Scientist: The target is a cystatin domain-containing protein from Hibiscus syriacus.

Target sequence: MAKAELTIIALSMLAMLFTAVNGQAAGGITAIDAKTSKEAEELGRFAVEEYNKKGNQLQFEQVVQAAQQDTNYFLRIEASDKGEKKTFNTVVQVQSGKKEMLSFT

Starting minibinder: SEEELFEELEVKSLLIFLIVDVRAVLKAGDENRVVNLEILKKDAEKLMEKFKGNEEAVERFRRLKRFIESAI

In silico complex, binder last:
């Protein structure tokens, strides 16, 4: 009971710290289970497809970590580049059903 | 500029992932808590070095590192 209450307090302080340093007043970070979320997989494939349109030939493998804040999805993905598995970070915004890749690094 | 925006989004992504990991360790509360928090502290330190020269980014990761330290 006391341990659970201290954990909740620590989590609340962490959320407030993130909000303060990120400059956003509302909207917490929602963790997404990268292994089971079809939406995260769909967005990861979308990001790789958009990146490939710019002259790359990545083969999407999986989303390894995902989170959502407001309309932005933050994805850490694995994809093969010329047979070598690499990890990338992408931000995909979804508004009114429309997807936009904001970054791929 | 576009490069500045991409770095800002990269920093935010990495900060979010680290926060999510810290949050998961705290919620689990198992016997590996301290070891896992030490790992996440070192990850924050690596991010501070990765973004050396970007004062705002370093400060964001430093504040998270200090929070992790207080939770150990």

All structures and binding outcomes here come from computation, and none is measured.

True or false: compared with the starting design, our reference, the binder mutations Lys12Ser and Lys27Gln change predicted binding very little.

Colleague: False; predicted binding deteriorates sharply. Both lysines sit on the binder's first helix. Lys12 hydrogen-bonds to target Gln24 and Gln69 and lies against Phe74, while Lys27 touches target Leu11. Serine may be too short to reach, but the variant has no reliable pose to confirm that.

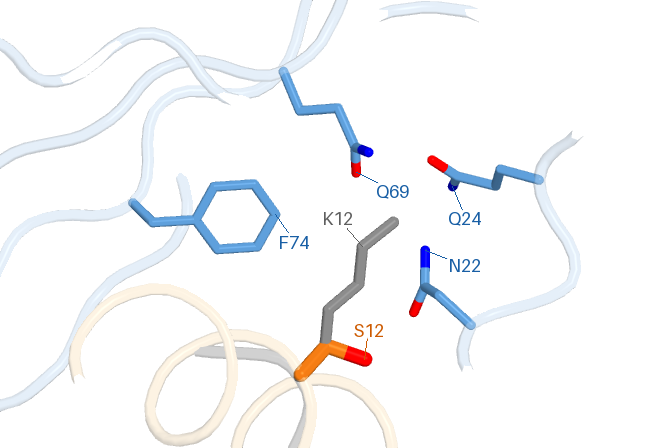
Lys12Ser overlaid on the earlier pose near target Gln24, Gln69 and Phe74, with the old side chain gray, the new orange and target residues blue. The close-ups each come from a single predicted structure, whose polar contacts are dashed; the description keeps to bonds found in a majority of the models.

Scientist: I'm deciding whether to order Lys12Arg with Arg60Ala. Is it predicted to bind better or worse than the reference?

Colleague: Worse; predicted binding drops. Arginine keeps the charge at position 12, but alanine cannot make the hydrogen bonds that Arg60, on the binder's third helix, forms with target Asn22 and the Val21 backbone. The new pose is uncertain, so that explanation is tentative.

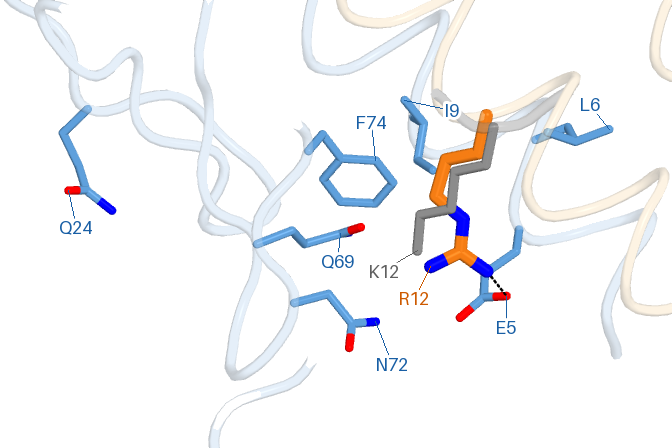
Lys12Arg near target Gln24, Gln69 and Phe74.

Scientist: Should I expect Glu10Ser with Lys27Arg to leave binding intact, or change it?

Colleague: Change it for the worse, the prediction says. Binder Glu10 only grazes target Thr105, and arginine resembles the lysine resting on target Leu11. With no dependable pose for the variant, the contacts don't explain the drop.

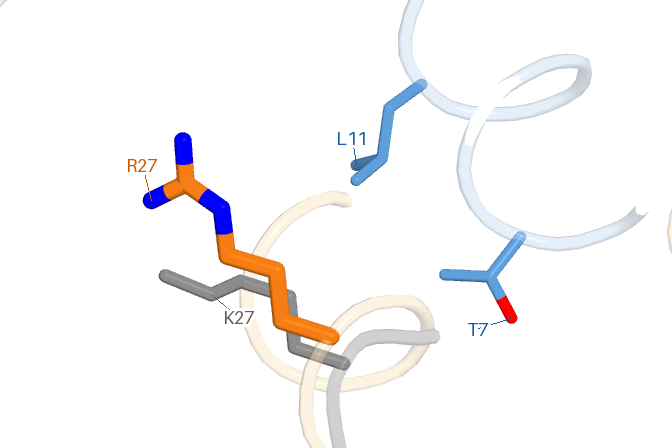
Lys27Arg near target Thr7 and Leu11.

Scientist: Is Leu9Ile with Lys27Arg a stronger or weaker binder than the reference in the model?

Colleague: Weaker, as modelled. Arg27 keeps the contact with target Leu11. Binder Leu9 lies on target strand residues Leu102 and Ser103, whereas isoleucine trades Leu102 for Val91. Its earlier branching may fit less well, though Lys27Arg could also be responsible.

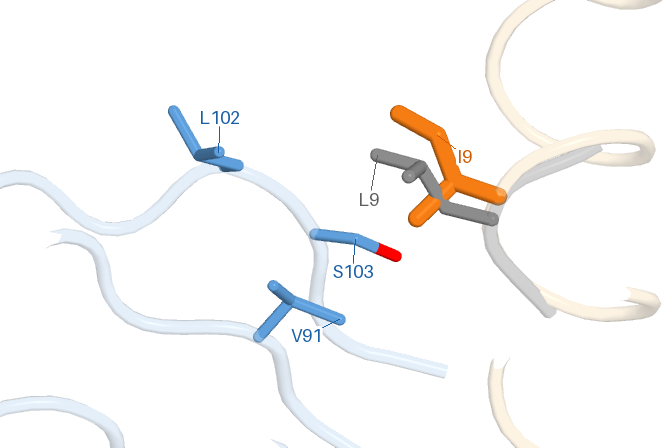
Leu9Ile beside target Val91, Leu102 and Ser103.

Scientist: True or false: Leu26Trp with Leu64Arg makes little difference to predicted binding.

Colleague: False; it falls steeply in the prediction. Binder Leu26 meets Leu11 on the target's helix, and binder Leu64 brushes that helix at Leu14 and Leu17. A bulky ring and a new charge may both suit this greasy surface poorly, but no trustworthy pose emerges.

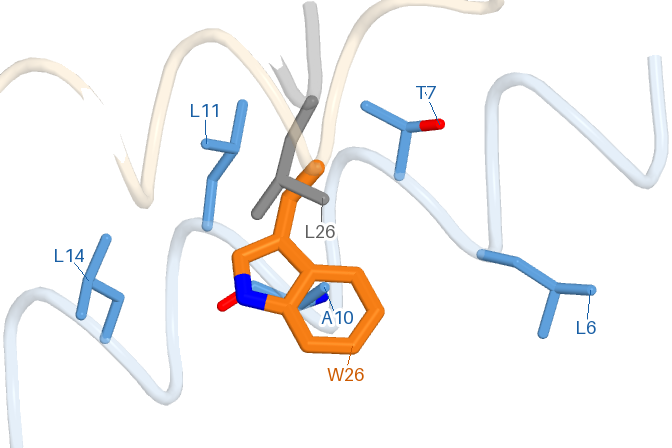
Leu26Trp overlaid on the earlier pose near target Ala10, Leu11 and Leu14.

Scientist: Suppose I order Phe6Asp with Phe17Leu. Do the predictions put it above or below the reference?

Colleague: Far above; predicted binding improves greatly, and this design becomes the reference. Binder Leu17 keeps the backbone hydrogen bond to target Gln65 and the packing on Gln65, Ala66, Phe74 and Arg76, losing only Leu75. Asp6 just skims target Leu102 and Ser103, where phenylalanine leaned on Ser103, and binder Ser13 now reaches target Phe74. Smaller side chains may let the helix settle against the strands, though neither mutation can be credited alone.

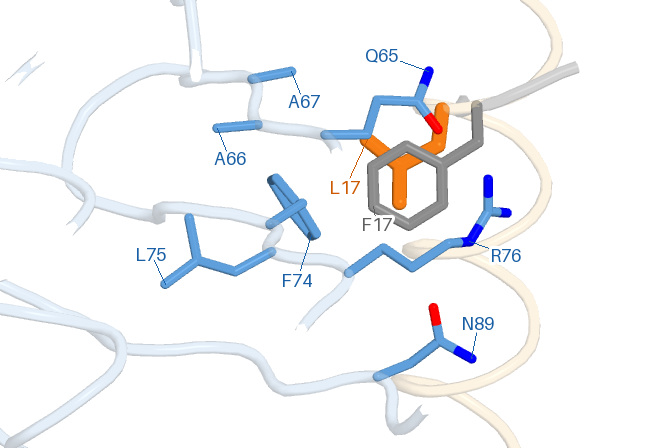
Phe17Leu beside target Gln65, Ala66, Phe74, Leu75 and Arg76.

Scientist: Should I expect Glu10Asp with Ile16Ala to preserve binding or alter it?

Colleague: Expect it to get worse. Binder Ile16 nestles among target Phe18, Ile29 and Phe74, and alanine no longer reaches Phe18. The shorter Asp10 loosens its contact with target Thr105. Binder Ile19, Val22 and Arg23 also lose packing on the target helix, suggesting a wider loosening.

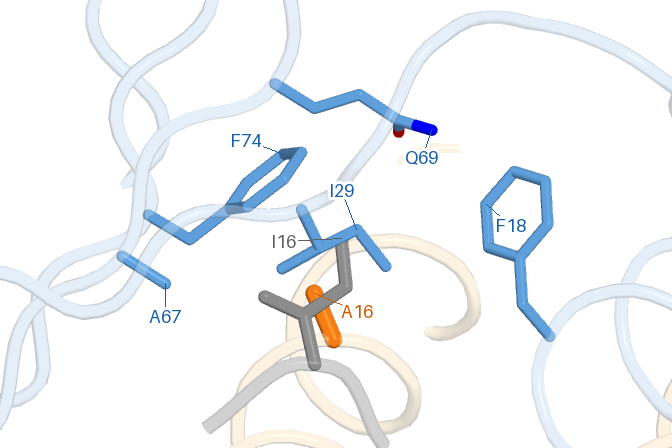
Ile16Ala among target Phe18, Ile29 and Phe74.

Scientist: Is Leu26Glu with Leu64Met predicted to be stronger or weaker than the reference?

Colleague: Predicted weaker. Binder Leu26 covers target Ala10 and Leu11, but neither Glu26 nor Met64 holds a lasting contact. Binder Val22, Lys27 and Phe67 lose contacts with the target helix too. A carboxylate is plausibly a poor partner for that nonpolar patch.

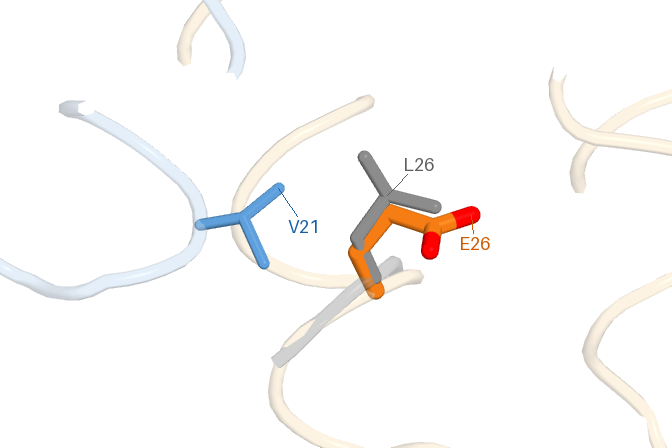
Leu26Glu near target Val21, with the old binder overlaid on the new pose.

Scientist: True or false: Lys12Arg with Asp21Asn leaves predicted binding much as it is.

Colleague: True in the model, and the reference stays. Binder Asn21 hydrogen-bonds to target Gln65 as aspartate does. Arg12 stays on target Phe74 but loses the bond to Gln69, while binder Arg60 gains one to the target's Val21 backbone. That tolerance hints that Arg60Ala was the costly mutation in the earlier Lys12Arg design.

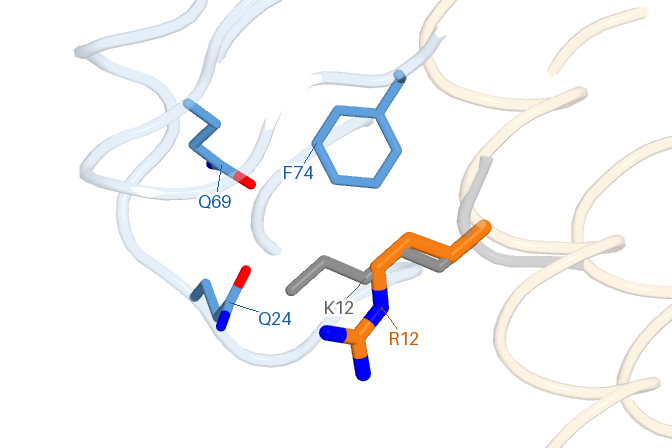
Lys12Arg beside target Gln24, Gln69 and Phe74.

Scientist: I'm considering ordering Ile16Leu with Arg23Asn. Better or worse predicted binding?

Colleague: Much worse, by the prediction. Leu16 keeps target Phe18 and Phe74 but loses Ile29. Binder Arg23 packs against target Leu11 and hydrogen-bonds to the Ile29 backbone; asparagine does neither, touching target Ala10 and Leu14 instead. Both mutations let go of the Ile29 loop, which may explain the large drop.

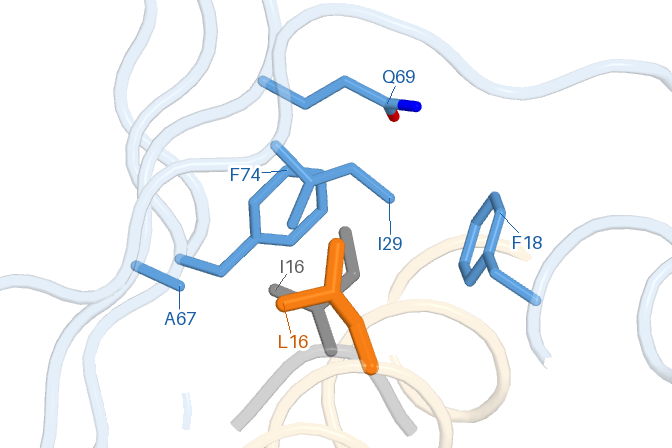
Ile16Leu among target Phe18, Ile29 and Phe74.

Scientist: Should I expect binding to stay the same or change with Ile19Trp and Phe67Glu?

Colleague: Expect a large change for the worse. Binder Phe67 covers target Met13, Leu14 and Leu17, while glutamate finds no steady partner. Trp19 keeps target Leu14 but swaps Phe18 for Leu17, and the pose shifts. Extra bulk and lost hydrophobic cover probably both disturb the fit against the target helix.

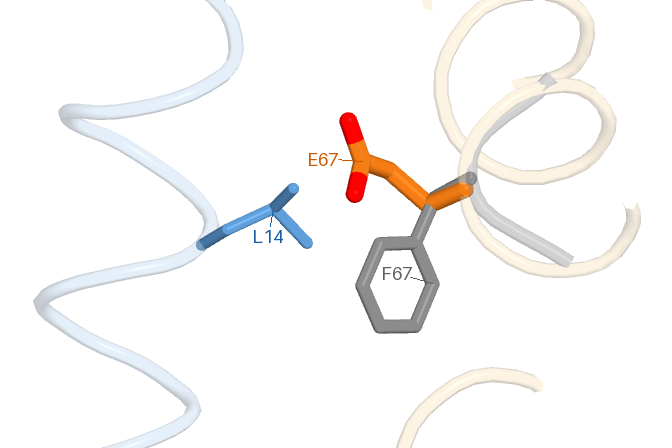
Phe67Glu near target Leu14, with the old binder overlaid on the new pose.

Scientist: Does Ile19Leu with Arg23Gln come out stronger or weaker than the reference?

Colleague: Weaker in the prediction. Leu19 keeps target Phe18 but moves from Leu14 to Leu17. Gln23 touches target Leu14, giving up Leu11 and the bond to the Ile29 backbone. Binder Val22, Leu26 and Lys27 lose their packing as well, so arginine's reach may help hold the helices in register.

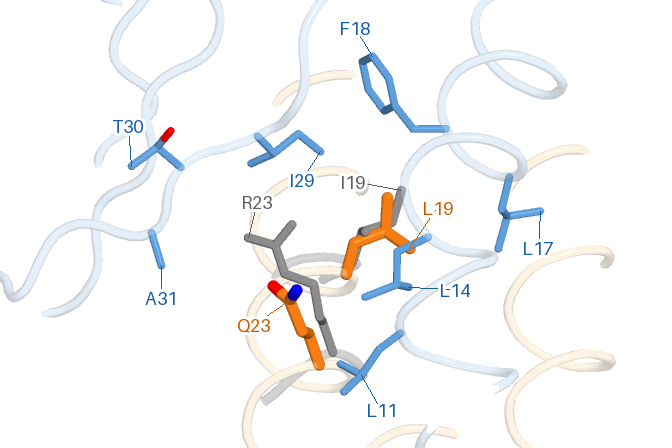
Arg23Gln and Ile19Leu near target Leu11, Leu14, Leu17, Phe18 and Ile29.

Scientist: True or false: Ser13Thr with Asp21Asn hardly changes predicted binding.

Colleague: False; predicted binding improves, and both mutations enter the reference. The partners stay the same: binder Thr13 lies on target Phe74, and Asn21 bonds to target Gln65. Threonine's extra methyl may fit more snugly against the ring. Asp21Asn brought no net gain alongside Lys12Arg, which points toward Thr13 without isolating it.

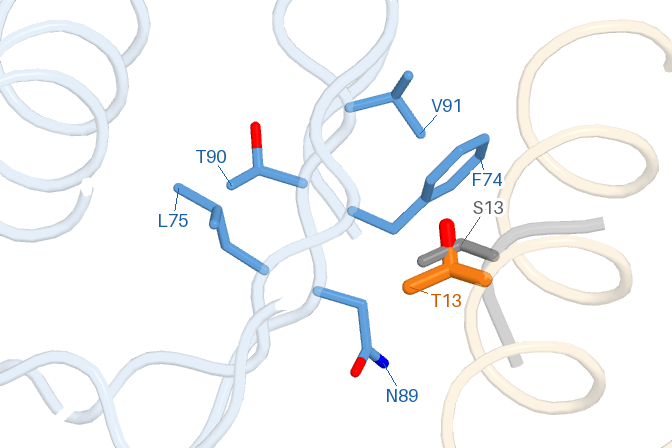
Ser13Thr near target Phe74, Asn89 and Val91.

Scientist: If I order Glu10Asp with Ile16Ala on this new reference, is predicted binding better or worse?

Colleague: Worse; here it is predicted to drop steeply. The mutations again shorten the side chains facing target Thr105 and the cluster of Phe18, Ile29 and Phe74. An underfilled cluster is a likely cause, though this variant cannot be placed with confidence.

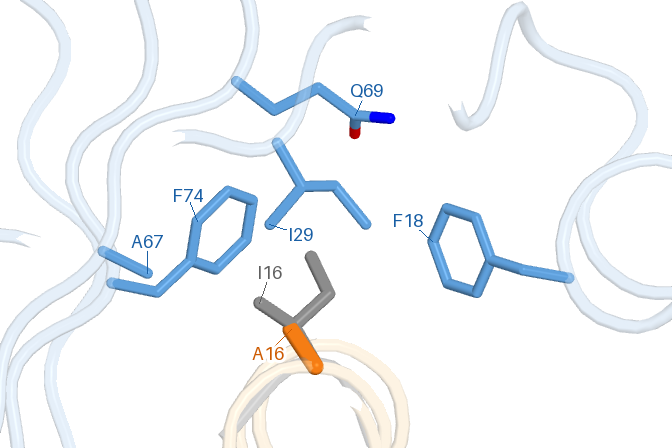
Ile16Ala overlaid on the earlier pose among target Phe18, Ile29 and Phe74.

Scientist: Should I expect Leu14Tyr with Leu17Asp to leave binding intact, or change it?

Colleague: Change it, and the prediction is far worse. Binder Leu14 rests on target Asn89, and binder Leu17 on target Gln65, Ala66 and Arg76. Tyrosine may crowd the strands, and aspartate offers little nonpolar surface, even with an arginine nearby. The pose is too uncertain to tell.

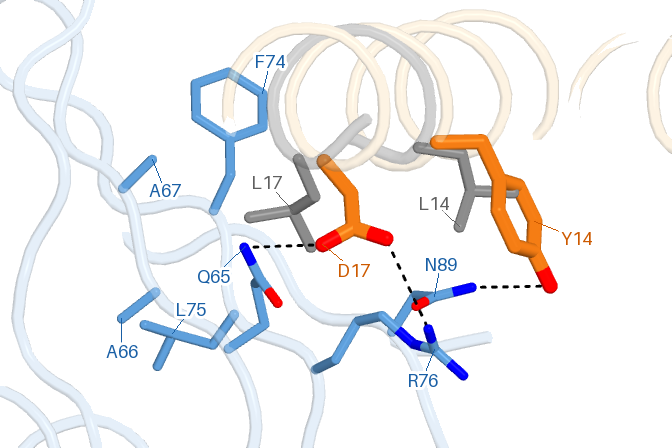
Leu17Asp and Leu14Tyr near target Gln65, Ala66, Arg76 and Asn89.

Scientist: Is Asp6Asn with Phe67Tyr a stronger or weaker binder, as computed?

Colleague: Weaker, as computed. Tyr67 keeps target Met13 and Leu17 but loses Leu14, perhaps because its hydroxyl is unwelcome on that oily face. Binder Asp6 touches target Thr105 in this reference, whereas Asn6 only brushes Leu102 and Ser103. Either change could matter.

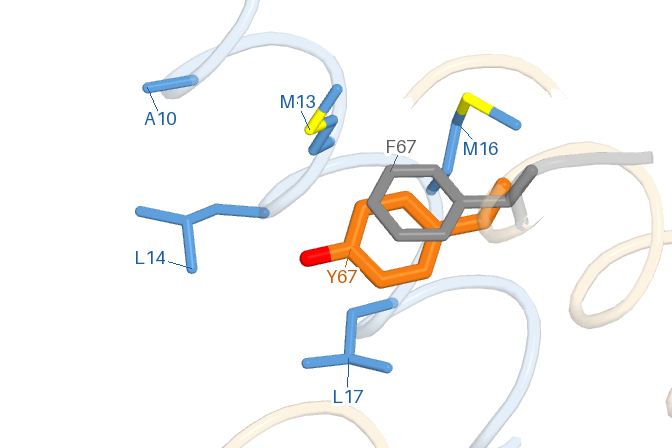
Phe67Tyr beside target Met13, Leu14 and Leu17.

Scientist: True or false: Lys12Thr with Arg23Met has little effect on predicted binding.

Colleague: False; predicted binding deteriorates badly. Thr12 keeps target Phe74 but lacks lysine's current hydrogen bond to Gln24. Met23 cannot replace arginine's bond to the target's Ile29 backbone, and moves from target Leu11 to Met13, Leu14 and Leu17. New contacts form elsewhere, but apparently don't make up for binder Val22, Leu26 and Lys27 coming away.

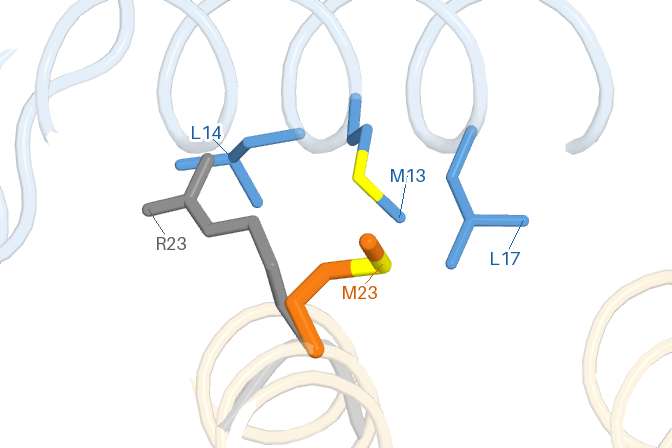
Arg23Met near target Met13, Leu14 and Leu17, with the old binder overlaid on the new pose.

Scientist: I'm weighing an order for Glu10Ile with Leu17Gln. Does the model rate it better or worse?

Colleague: Far worse in modelled binding. Isoleucine replaces the binder glutamate beside target Thr105, and glutamine makes position 17 polar where leucine packs across target Gln65, Ala66 and Arg76. No convincing pose results, but together with the Leu17Asp design this suggests position 17 prefers a hydrophobic side chain.

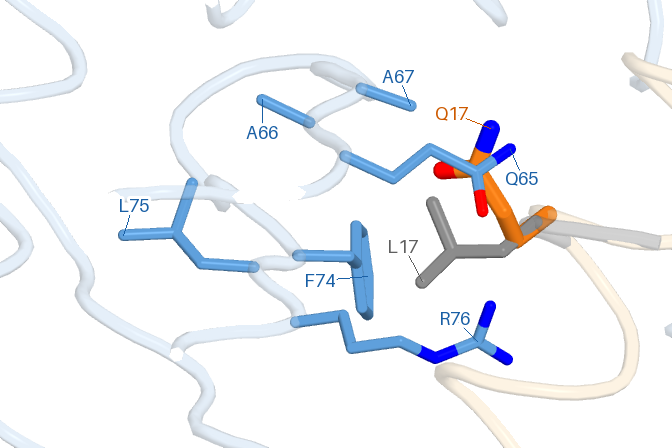
Leu17Gln overlaid on the earlier pose near target Gln65, Ala66 and Arg76.

Scientist: Should I expect Glu10Asn with Leu26Ser to maintain binding or shift it?

Colleague: Expect a large shift for the worse. Binder Asn10 gains hydrogen bonds to target Asn89 and Thr105, but Ser26 loses hold of target Ala10 and Leu11. Binder Leu14, Ile16 and Lys27 also lose contacts. The new bonds seem unable to repay the lost packing.

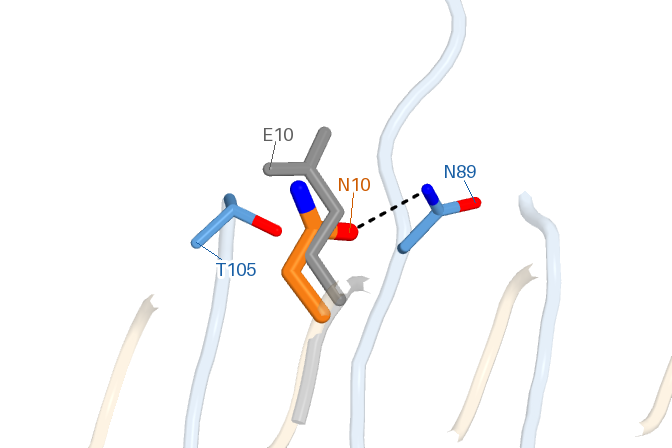
Glu10Asn beside target Asn89 and Thr105.

Scientist: Which design is best overall?

Colleague: The one carrying Phe6Asp, Ser13Thr, Phe17Leu and Asp21Asn. It is predicted to bind far better than the start, with a confidently modelled interface.

Final sequence: SEEELDEELEVKTLLILLIVNVRAVLKAGDENRVVNLEILKKDAEKLMEKFKGNEEAVERFRRLKRFIESAI

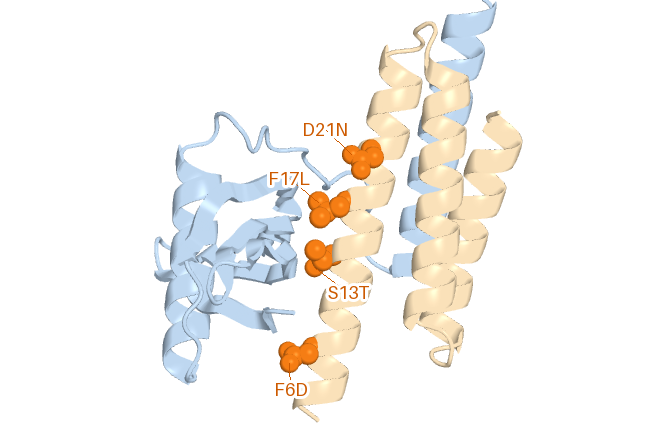
The final complex, with the target pale blue, the binder pale orange and side chains that differ from the start as orange spheres.

Scientist: So what does this target want from a binder?

Colleague: Mutations always come in pairs here, so single-position preferences are inferences. Against the target's helix, the predictions favor hydrophobic cover from binder Ile19, Val22, Leu26 and Phe67, with Ile16 filling the space among target Phe18, Ile29 and Phe74. Against the strands, they favor Leu9, Leu14 and Leu17, a compact Thr13, and Asp6 at the edge.

For polar contacts, they favor binder Arg23 reaching the target's Ile29 backbone, a long basic side chain at 12, and asparagine or aspartate at 21 facing target Gln65. Binder Glu10, Lys27 and Arg60 are best kept. The predictions argue against shrinking position 16, replacing Arg23, putting polar groups at 17, 26 or 67, or forcing tryptophan into 19 or 26.